# Nanobody side chains at the RelE interface

Target, the bacterial addiction module toxin RelE: MSYRIAFSRISLSHLQAFTARDQKIIRDALIEQLSYEPTVPTRNRKEMRPNLLAVWELRIGEFRVYYDVEEEELIVDIRAIGIKEGNQVRIGGEIVEL

Starting nanobody (VHH): EVQLVESGGGLVQPGGSLRLSCAASGFNIRDYIAIGWVRRAPGKGEELVAYYNFILDSTWYADSVKGRFTISADISKNTAYLQMNSLRVEDTAVYYCARDEDGSFRRLASLYWGQGTLVTVSS

Predicted structure:
Amino acid sequence: MSYRIAFSRISLSHLQAFTARDQKIIRDALIEQLSYEPTVPTRNRKEMRPNLLAVWELRIGEFRVYYDVEEEELIVDIRAIGIKEGNQVRIGGEIVEL
Amino acid sequence: EVQLVESGGGLVQPGGSLRLSCAASGFNIRDYIAIGWVRRAPGKGEELVAYYNFILDSTWYADSVKGRFTISADISKNTAYLQMNSLRVEDTAVYYCARDEDGSFRRLASLYWGQGTLVTVSS
């Protein structure tokens, strides 16, 4: 049974700030990587150290997606979407160090 | 002001087909993250059947209908559709169209629903 992928107004605004081409790359990867087994680590999915943003990180090329999972409801909550810049990630207009 | 009007229900034999429509007014369906179908069978609670996610451009189906039902949307007509094939007696329910802002459909009873359209599958 596949997970449902949910956005907040904030995470939707992060997605919408990218170009149409980049949005498609991100959307396709979210479906491919998070619809099944979103809490099984891979080269592109890792559990993060405790922080205030999210439990999980998905890597999509230069993009980073931060998400939580509601296992009992089979929901993936997209918390933030950013782009890697050196050792930092930019989310919206803000540099975030995790 | 905001309305979802379902149509296309009726009486059909097992193995038959129906196509449900959900005409929306007062908002554009693509401005919400998802539009979908919830059903209520006699004596049972709500069941999410299928939805279309406009952000992901993807569909979701409950296991009970997967392979038999197909959801689609026509943005130019502001209408969603549910094609129901290979109908079974257990598909008998009132079918409601619903919209959702985050695409999770996690609180079905508190979503805005239309008036519903009855589907009866019986010999």

The site on RelE had three parts. Strand residues R4, I5 and A6 led into a loop at F7. Beside them, the helical residues L12, L15, R27, L30 and I31 joined I5 and F7 in a largely hydrophobic surface. A further stretch of strand presented the acidic pair E70 and D77, along with I75.

The nanobody's CDR2 covered the hydrophobic surface, while CDR3 ran along the strand and reached the acidic pair. Binder residues L48, Y51 and W60 lay against target R4, and binder E101 formed a salt bridge with target R9. Numbering is sequential along each chain and follows no antibody scheme. However plausible they seem, all structures and binding effects here were computed, not measured.

## CDR2 beside the target strand

Step 1 introduced N53M in CDR2, where the asparagine only grazed target I5. Computed binding went down sharply from that of the starting design, which remained the current lead. The variant could not be placed reliably on RelE, so there were no new contacts to interpret. One possibility was that this position needed a hydrogen-bonding group, which methionine largely lacks.

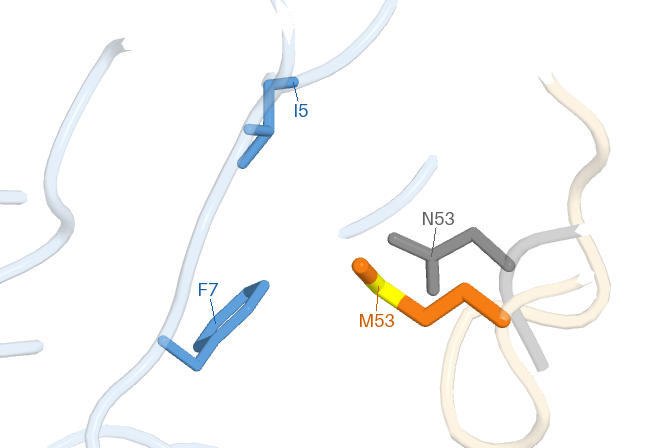
N53M near target I5 and F7, with the old side chain in gray, the new one in orange and target residues in blue. Throughout, dashed lines are the polar contacts of just the one model drawn; a bond that most other predictions lack is treated as absent in the text.

In step 2, N53E put a negative charge at the same lightly engaged position next to target I5. Computed binding went down. The glutamate found no lasting partner, and contacts disappeared elsewhere: binder L48 left target R4, binder L56 left target L30, and binder D102 left target A6. A carboxylate probably suited this spot poorly, since neither hydrophobic side chains nor backbone carbonyls could replace its water shell.

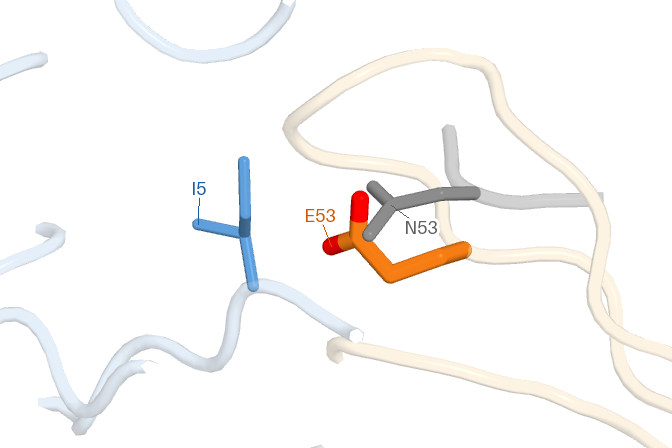
N53E beside target I5.

## The acidic patch and the surroundings of F7

Step 3 made R106Y in CDR3. The arginine had formed salt bridges with target E70 and D77 while resting against I75. Computed binding went far down, and the model gave no dependable arrangement of the complex. Tyrosine can donate a hydrogen bond and cover a hydrophobic residue, but it has no positive charge, which was probably what the acidic pair required.

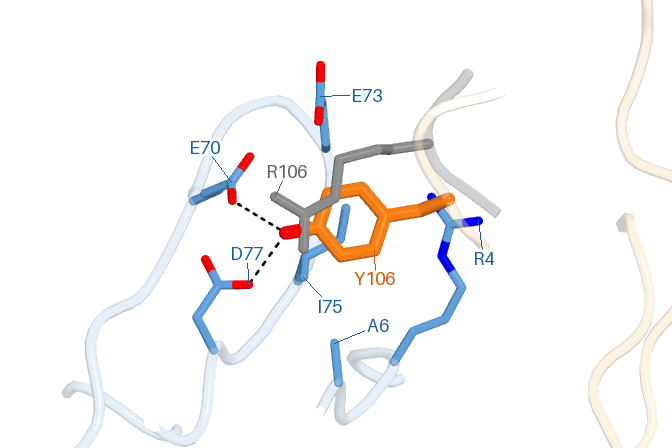
R106Y among target R4, A6, E70, E73, I75 and D77.

CDR1 residue I33, which made only faint contact with target F7 and L12, became histidine in step 4. With I33H, computed binding was essentially unchanged, and the mutation was not kept. The histidine brushed F7 alone. The position appeared peripheral enough to accept a polar ring in place of a hydrophobic chain.

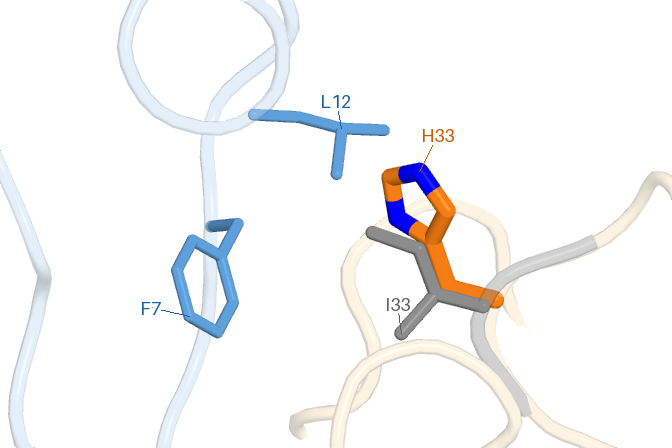
I33H next to target F7 and L12.

Step 5 tested D102W in CDR3, where the aspartate lay against target A6 and shared a main-chain hydrogen bond with target F7. The mutation sent computed binding down. Tryptophan kept the hydrogen bond and exchanged A6 for contacts with target F7, S8 and R9, while binder S58 came to touch target I31. The broader contact was no advantage, perhaps because the large ring drew this part of the loop away from its seat on A6.

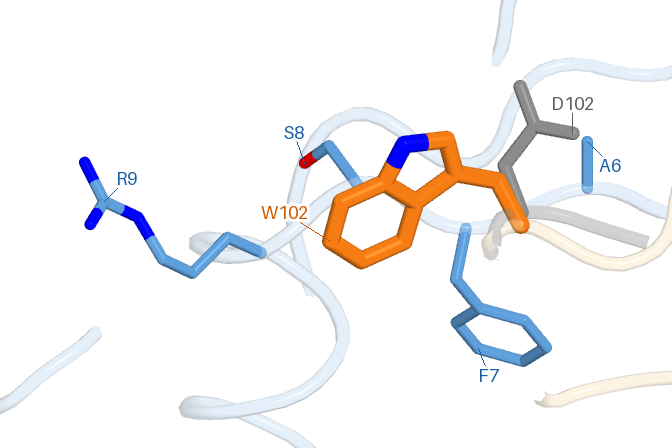
D102W along target A6, F7, S8 and R9.

## The central contacts of CDR2 and CDR3

Step 6 combined two mutations, L56Q/F105P. Binder L56 had nestled among target I5, F7, R27, L30 and I31, whereas F105 in CDR3 only skimmed target R4. Computed binding went down steeply, with no trustworthy binding geometry. Glutamine may have been too polar for the leucine's surroundings, or proline may have distorted CDR3. The two effects could not be separated.

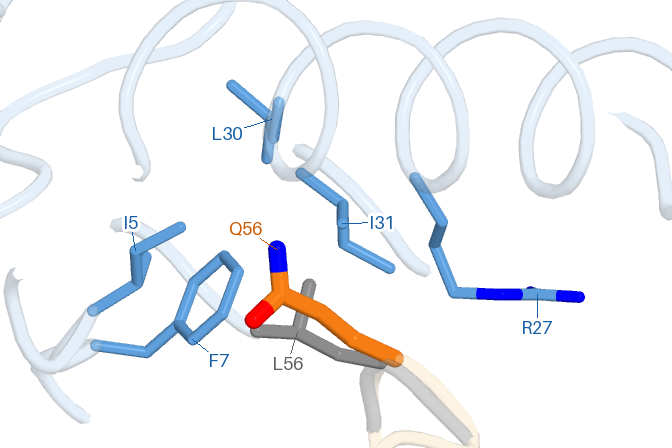
L56Q, with the variant overlaid on the earlier design's pose, amid target I5, F7, R27, L30 and I31.

In step 7, R106F replaced the arginine that bridged target E70 and D77 and leaned on I75. Computed binding went down by a wide margin, and the nanobody's placement became uncertain. Phenylalanine could in principle cover I75 but offered nothing to the carboxylates. Together with R106Y, this suggested that aromatic bulk was no substitute for charge.

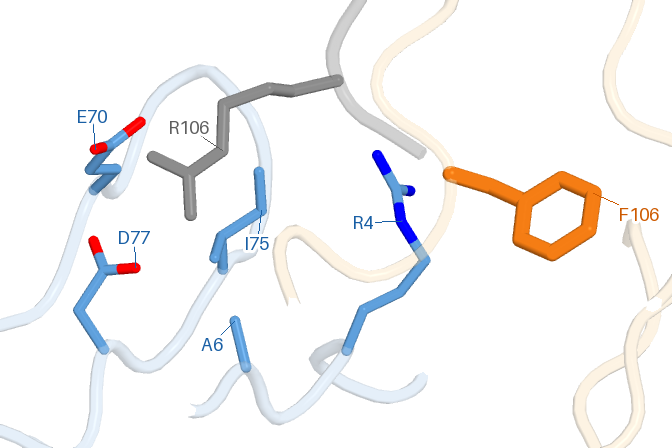
R106F, superimposed on the earlier design's pose, with target R4, A6, E70, I75 and D77.

Step 8 brought S104W to CDR3. The serine had made a backbone hydrogen bond to target R4 and sat against target I75. Computed binding went down heavily, and no reliable complex emerged. A backbone hydrogen bond demands a close approach, and there was probably too little room for an indole ring at that distance.

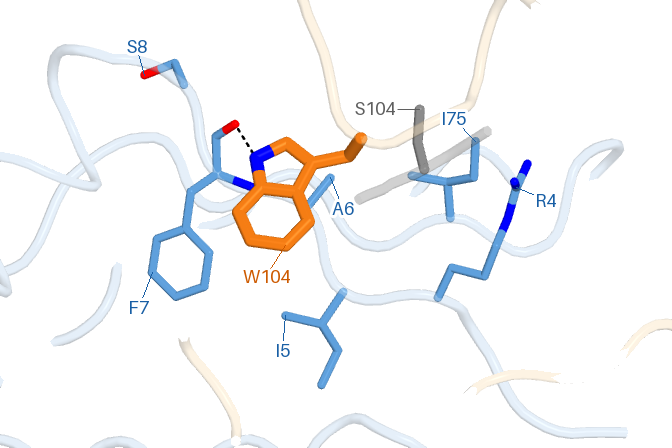
S104W with target R4 through S8 and I75.

The pair I55E/S104D made up step 9. In CDR2, I55 had contacted target F7 and L12 and made a backbone hydrogen bond to R27, while binder S104 engaged target R4 and I75. Computed binding went far down, leaving the pose unresolved. Either new charge could have been responsible, as one faced a hydrophobic surface and the other lay near I75 and its acidic neighbours.

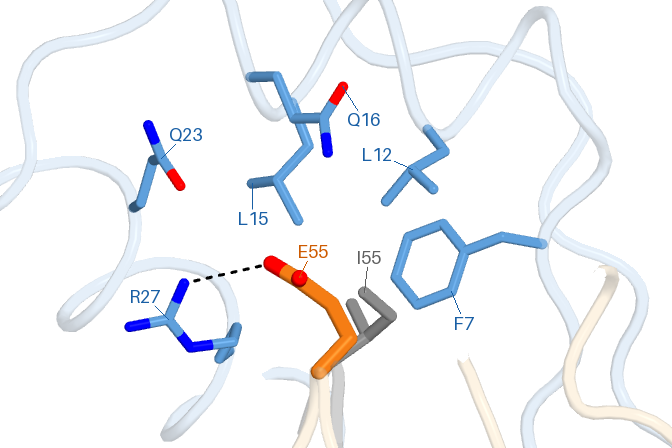
I55E among target F7, L12, L15, Q16, Q23 and R27.

Step 10, R106P, again exchanged the binder's partner for target E70, D77 and I75. Computed binding went down sharply, and the variant had no well-defined position on RelE. Proline may have strained the loop, but loss of the salt bridges was the simplest explanation common to all three replacements. The starting design was still the current lead.

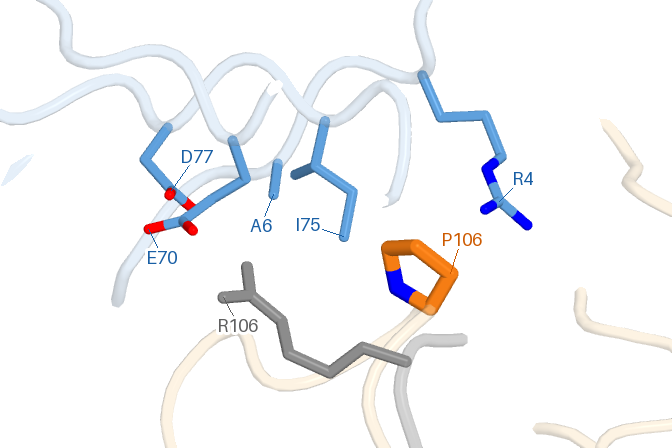
R106P near target R4, A6, E70, I75 and D77.

## The hydrophobic face of the helices

Step 11 applied I55V/R107D. Binder I55 had rested on target F7 and L12, with its backbone hydrogen bond to R27, while R107 in CDR3 had no persistent target contact. Computed binding went up, and this variant became the current lead, carrying both mutations forward.

Valine retained F7 and L12, although the R27 hydrogen bond was absent from this model. Binder D107 stayed off the target, and binder I33 settled more firmly against target F7. The shorter valine may have let the loops sit closer, or the charge reversal may have acted indirectly on CDR3. Neither mutation was tested alone, so neither could take the credit.

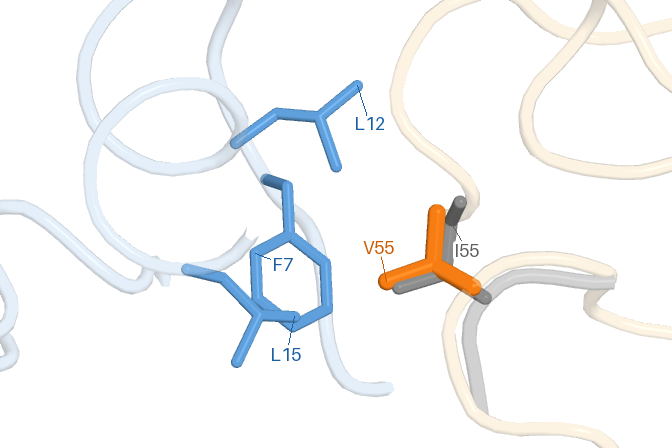
I55V facing target F7, L12 and L15.

In step 12, V55L lengthened the side chain that now touched target F7 and L12. Against the current lead, computed binding went down a long way. Leucine kept those contacts, reached target L15 and restored the backbone hydrogen bond to R27, but binder L56 lost target L30. The contacts alone did not explain so large a drop. Leucine branches farther from the backbone than valine or isoleucine, and that shape may have unsettled its neighbour.

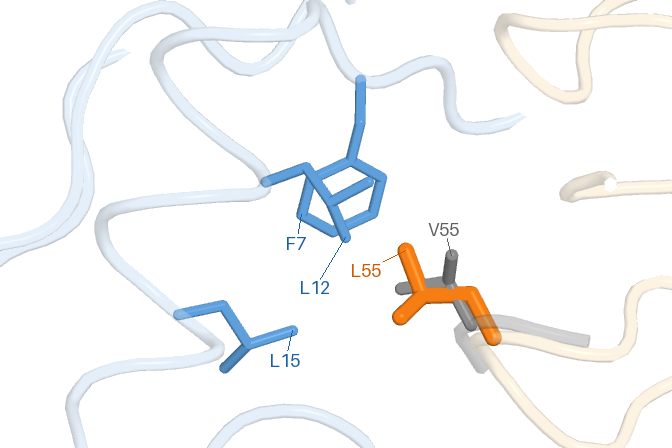
V55L facing target F7, L12 and L15.

Step 13 made L56D, altering the leucine surrounded by target I5, F7, R27, L30 and I31. Computed binding went down steeply, and no credible pose was found. Burying a carboxylate among hydrophobic groups probably cost more than the nearby R27 could repay. This single mutation showed that position 56 was sensitive in its own right, consistent with step 6.

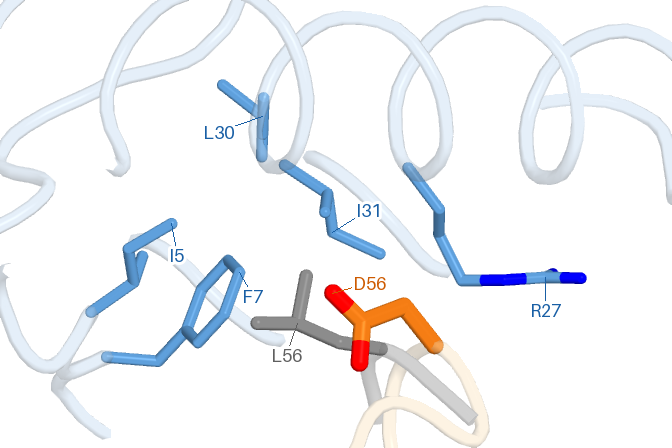
L56D, with the variant placed in the earlier design's pose, among target I5, F7, R27, L30 and I31.

## The strand edge and F7

Step 14 removed a side chain through D102G, at the residue that touched target A6 and paired its backbone with target F7. Computed binding went down. Glycine preserved the hydrogen bond but lost A6, which binder S104 now touched, and binder L56 slipped away from target L30. As with D102W, the backbone bond alone seemed insufficient. Aspartate probably helped to seat the loop against A6.

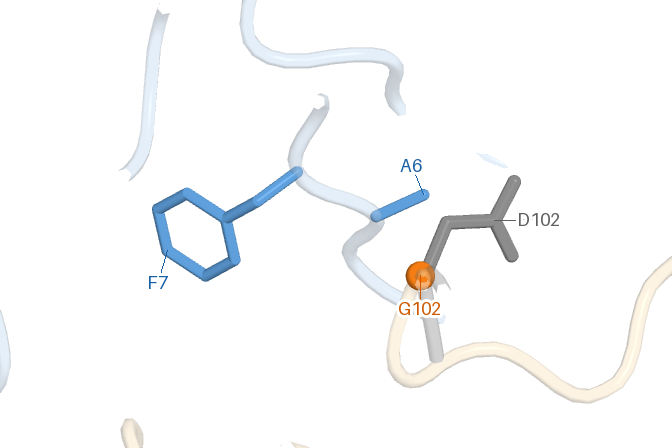
D102G beside target A6 and F7.

Step 15 introduced N53H, where the asparagine still made only glancing contact with target I5. Computed binding went up, and the mutation joined the current lead. Histidine formed a hydrogen bond to the backbone of target I5 and lay against F7. It apparently met two needs by combining a hydrogen-bond donor with a flat ring, a combination that neither methionine nor glutamate had offered.

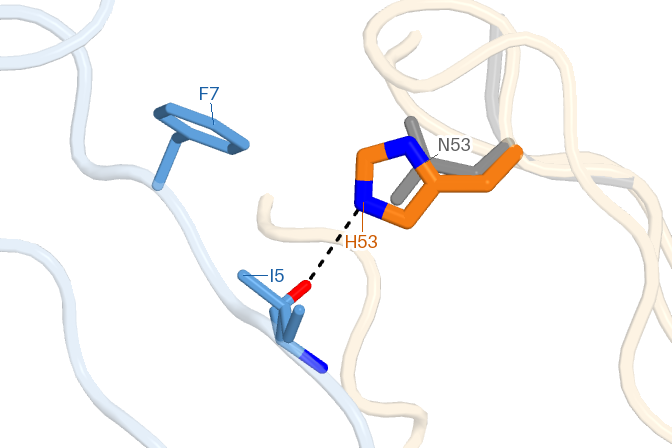
N53H next to target I5 and F7.

In step 16, I33V shortened the CDR1 residue that by then rested against target F7 and L12. Computed binding went up, and the mutation was kept. Valine had no sustained contact with RelE, so direct contacts did not account for the gain. Since the larger histidine had been neutral in the starting design, any benefit of small size may have depended on the intervening mutations, perhaps by leaving room for binder H53 near target F7.

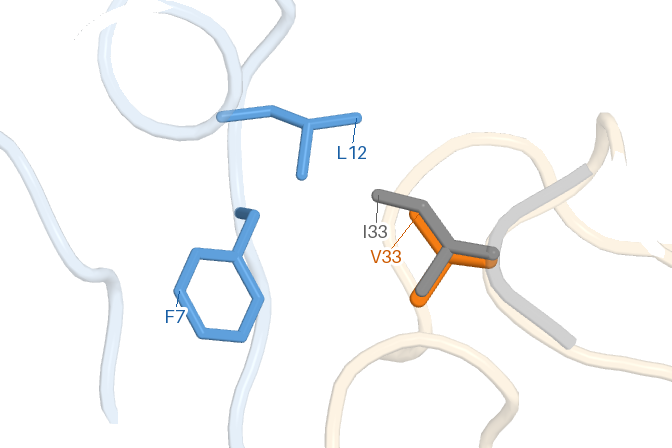
I33V near target F7 and L12.

## The whole interface

The best design of the series carried I33V/N53H/I55V/R107D: EVQLVESGGGLVQPGGSLRLSCAASGFNIRDYVAIGWVRRAPGKGEELVAYYHFVLDSTWYADSVKGRFTISADISKNTAYLQMNSLRVEDTAVYYCARDEDGSFRDLASLYWGQGTLVTVSS

Its computed binding was far above that of the starting design, and its interface was predicted with confidence. The backbone hydrogen bond from binder V55 to target R27 was present, and framework residue D63 touched target M1. The initial salt bridge between binder E101 and target R9 was no longer seen.

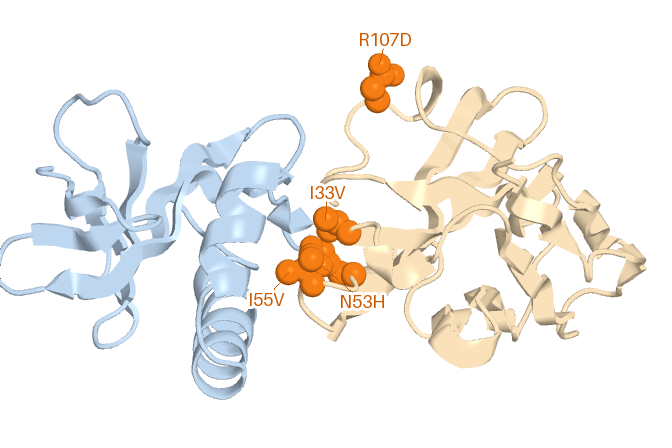
The whole final complex, with RelE in pale blue, the nanobody in pale orange and the side chains that differ from the start as orange spheres.

The predictions favored a binder that matched each part of the site. On the hydrophobic face, that meant leucine at 56 and a compact, beta-branched residue at 55, with valine succeeding in the company of D107. At the acidic patch, it meant arginine at 106. Along the strand, the preferred residues were histidine at 53, aspartate at 102 and a small serine at 104, while valine suited the peripheral position 33. Binder L48, Y51 and W60 covered target R4 but were never varied.

The predictions disfavored acidic residues at 53 or 56, leucine at 55, a bulky ring at 102 or 104, glycine at 102, and aromatic residues or proline at 106. Added contact alone was a poor guide, since both D102W and V55L touched more of RelE yet lowered computed binding.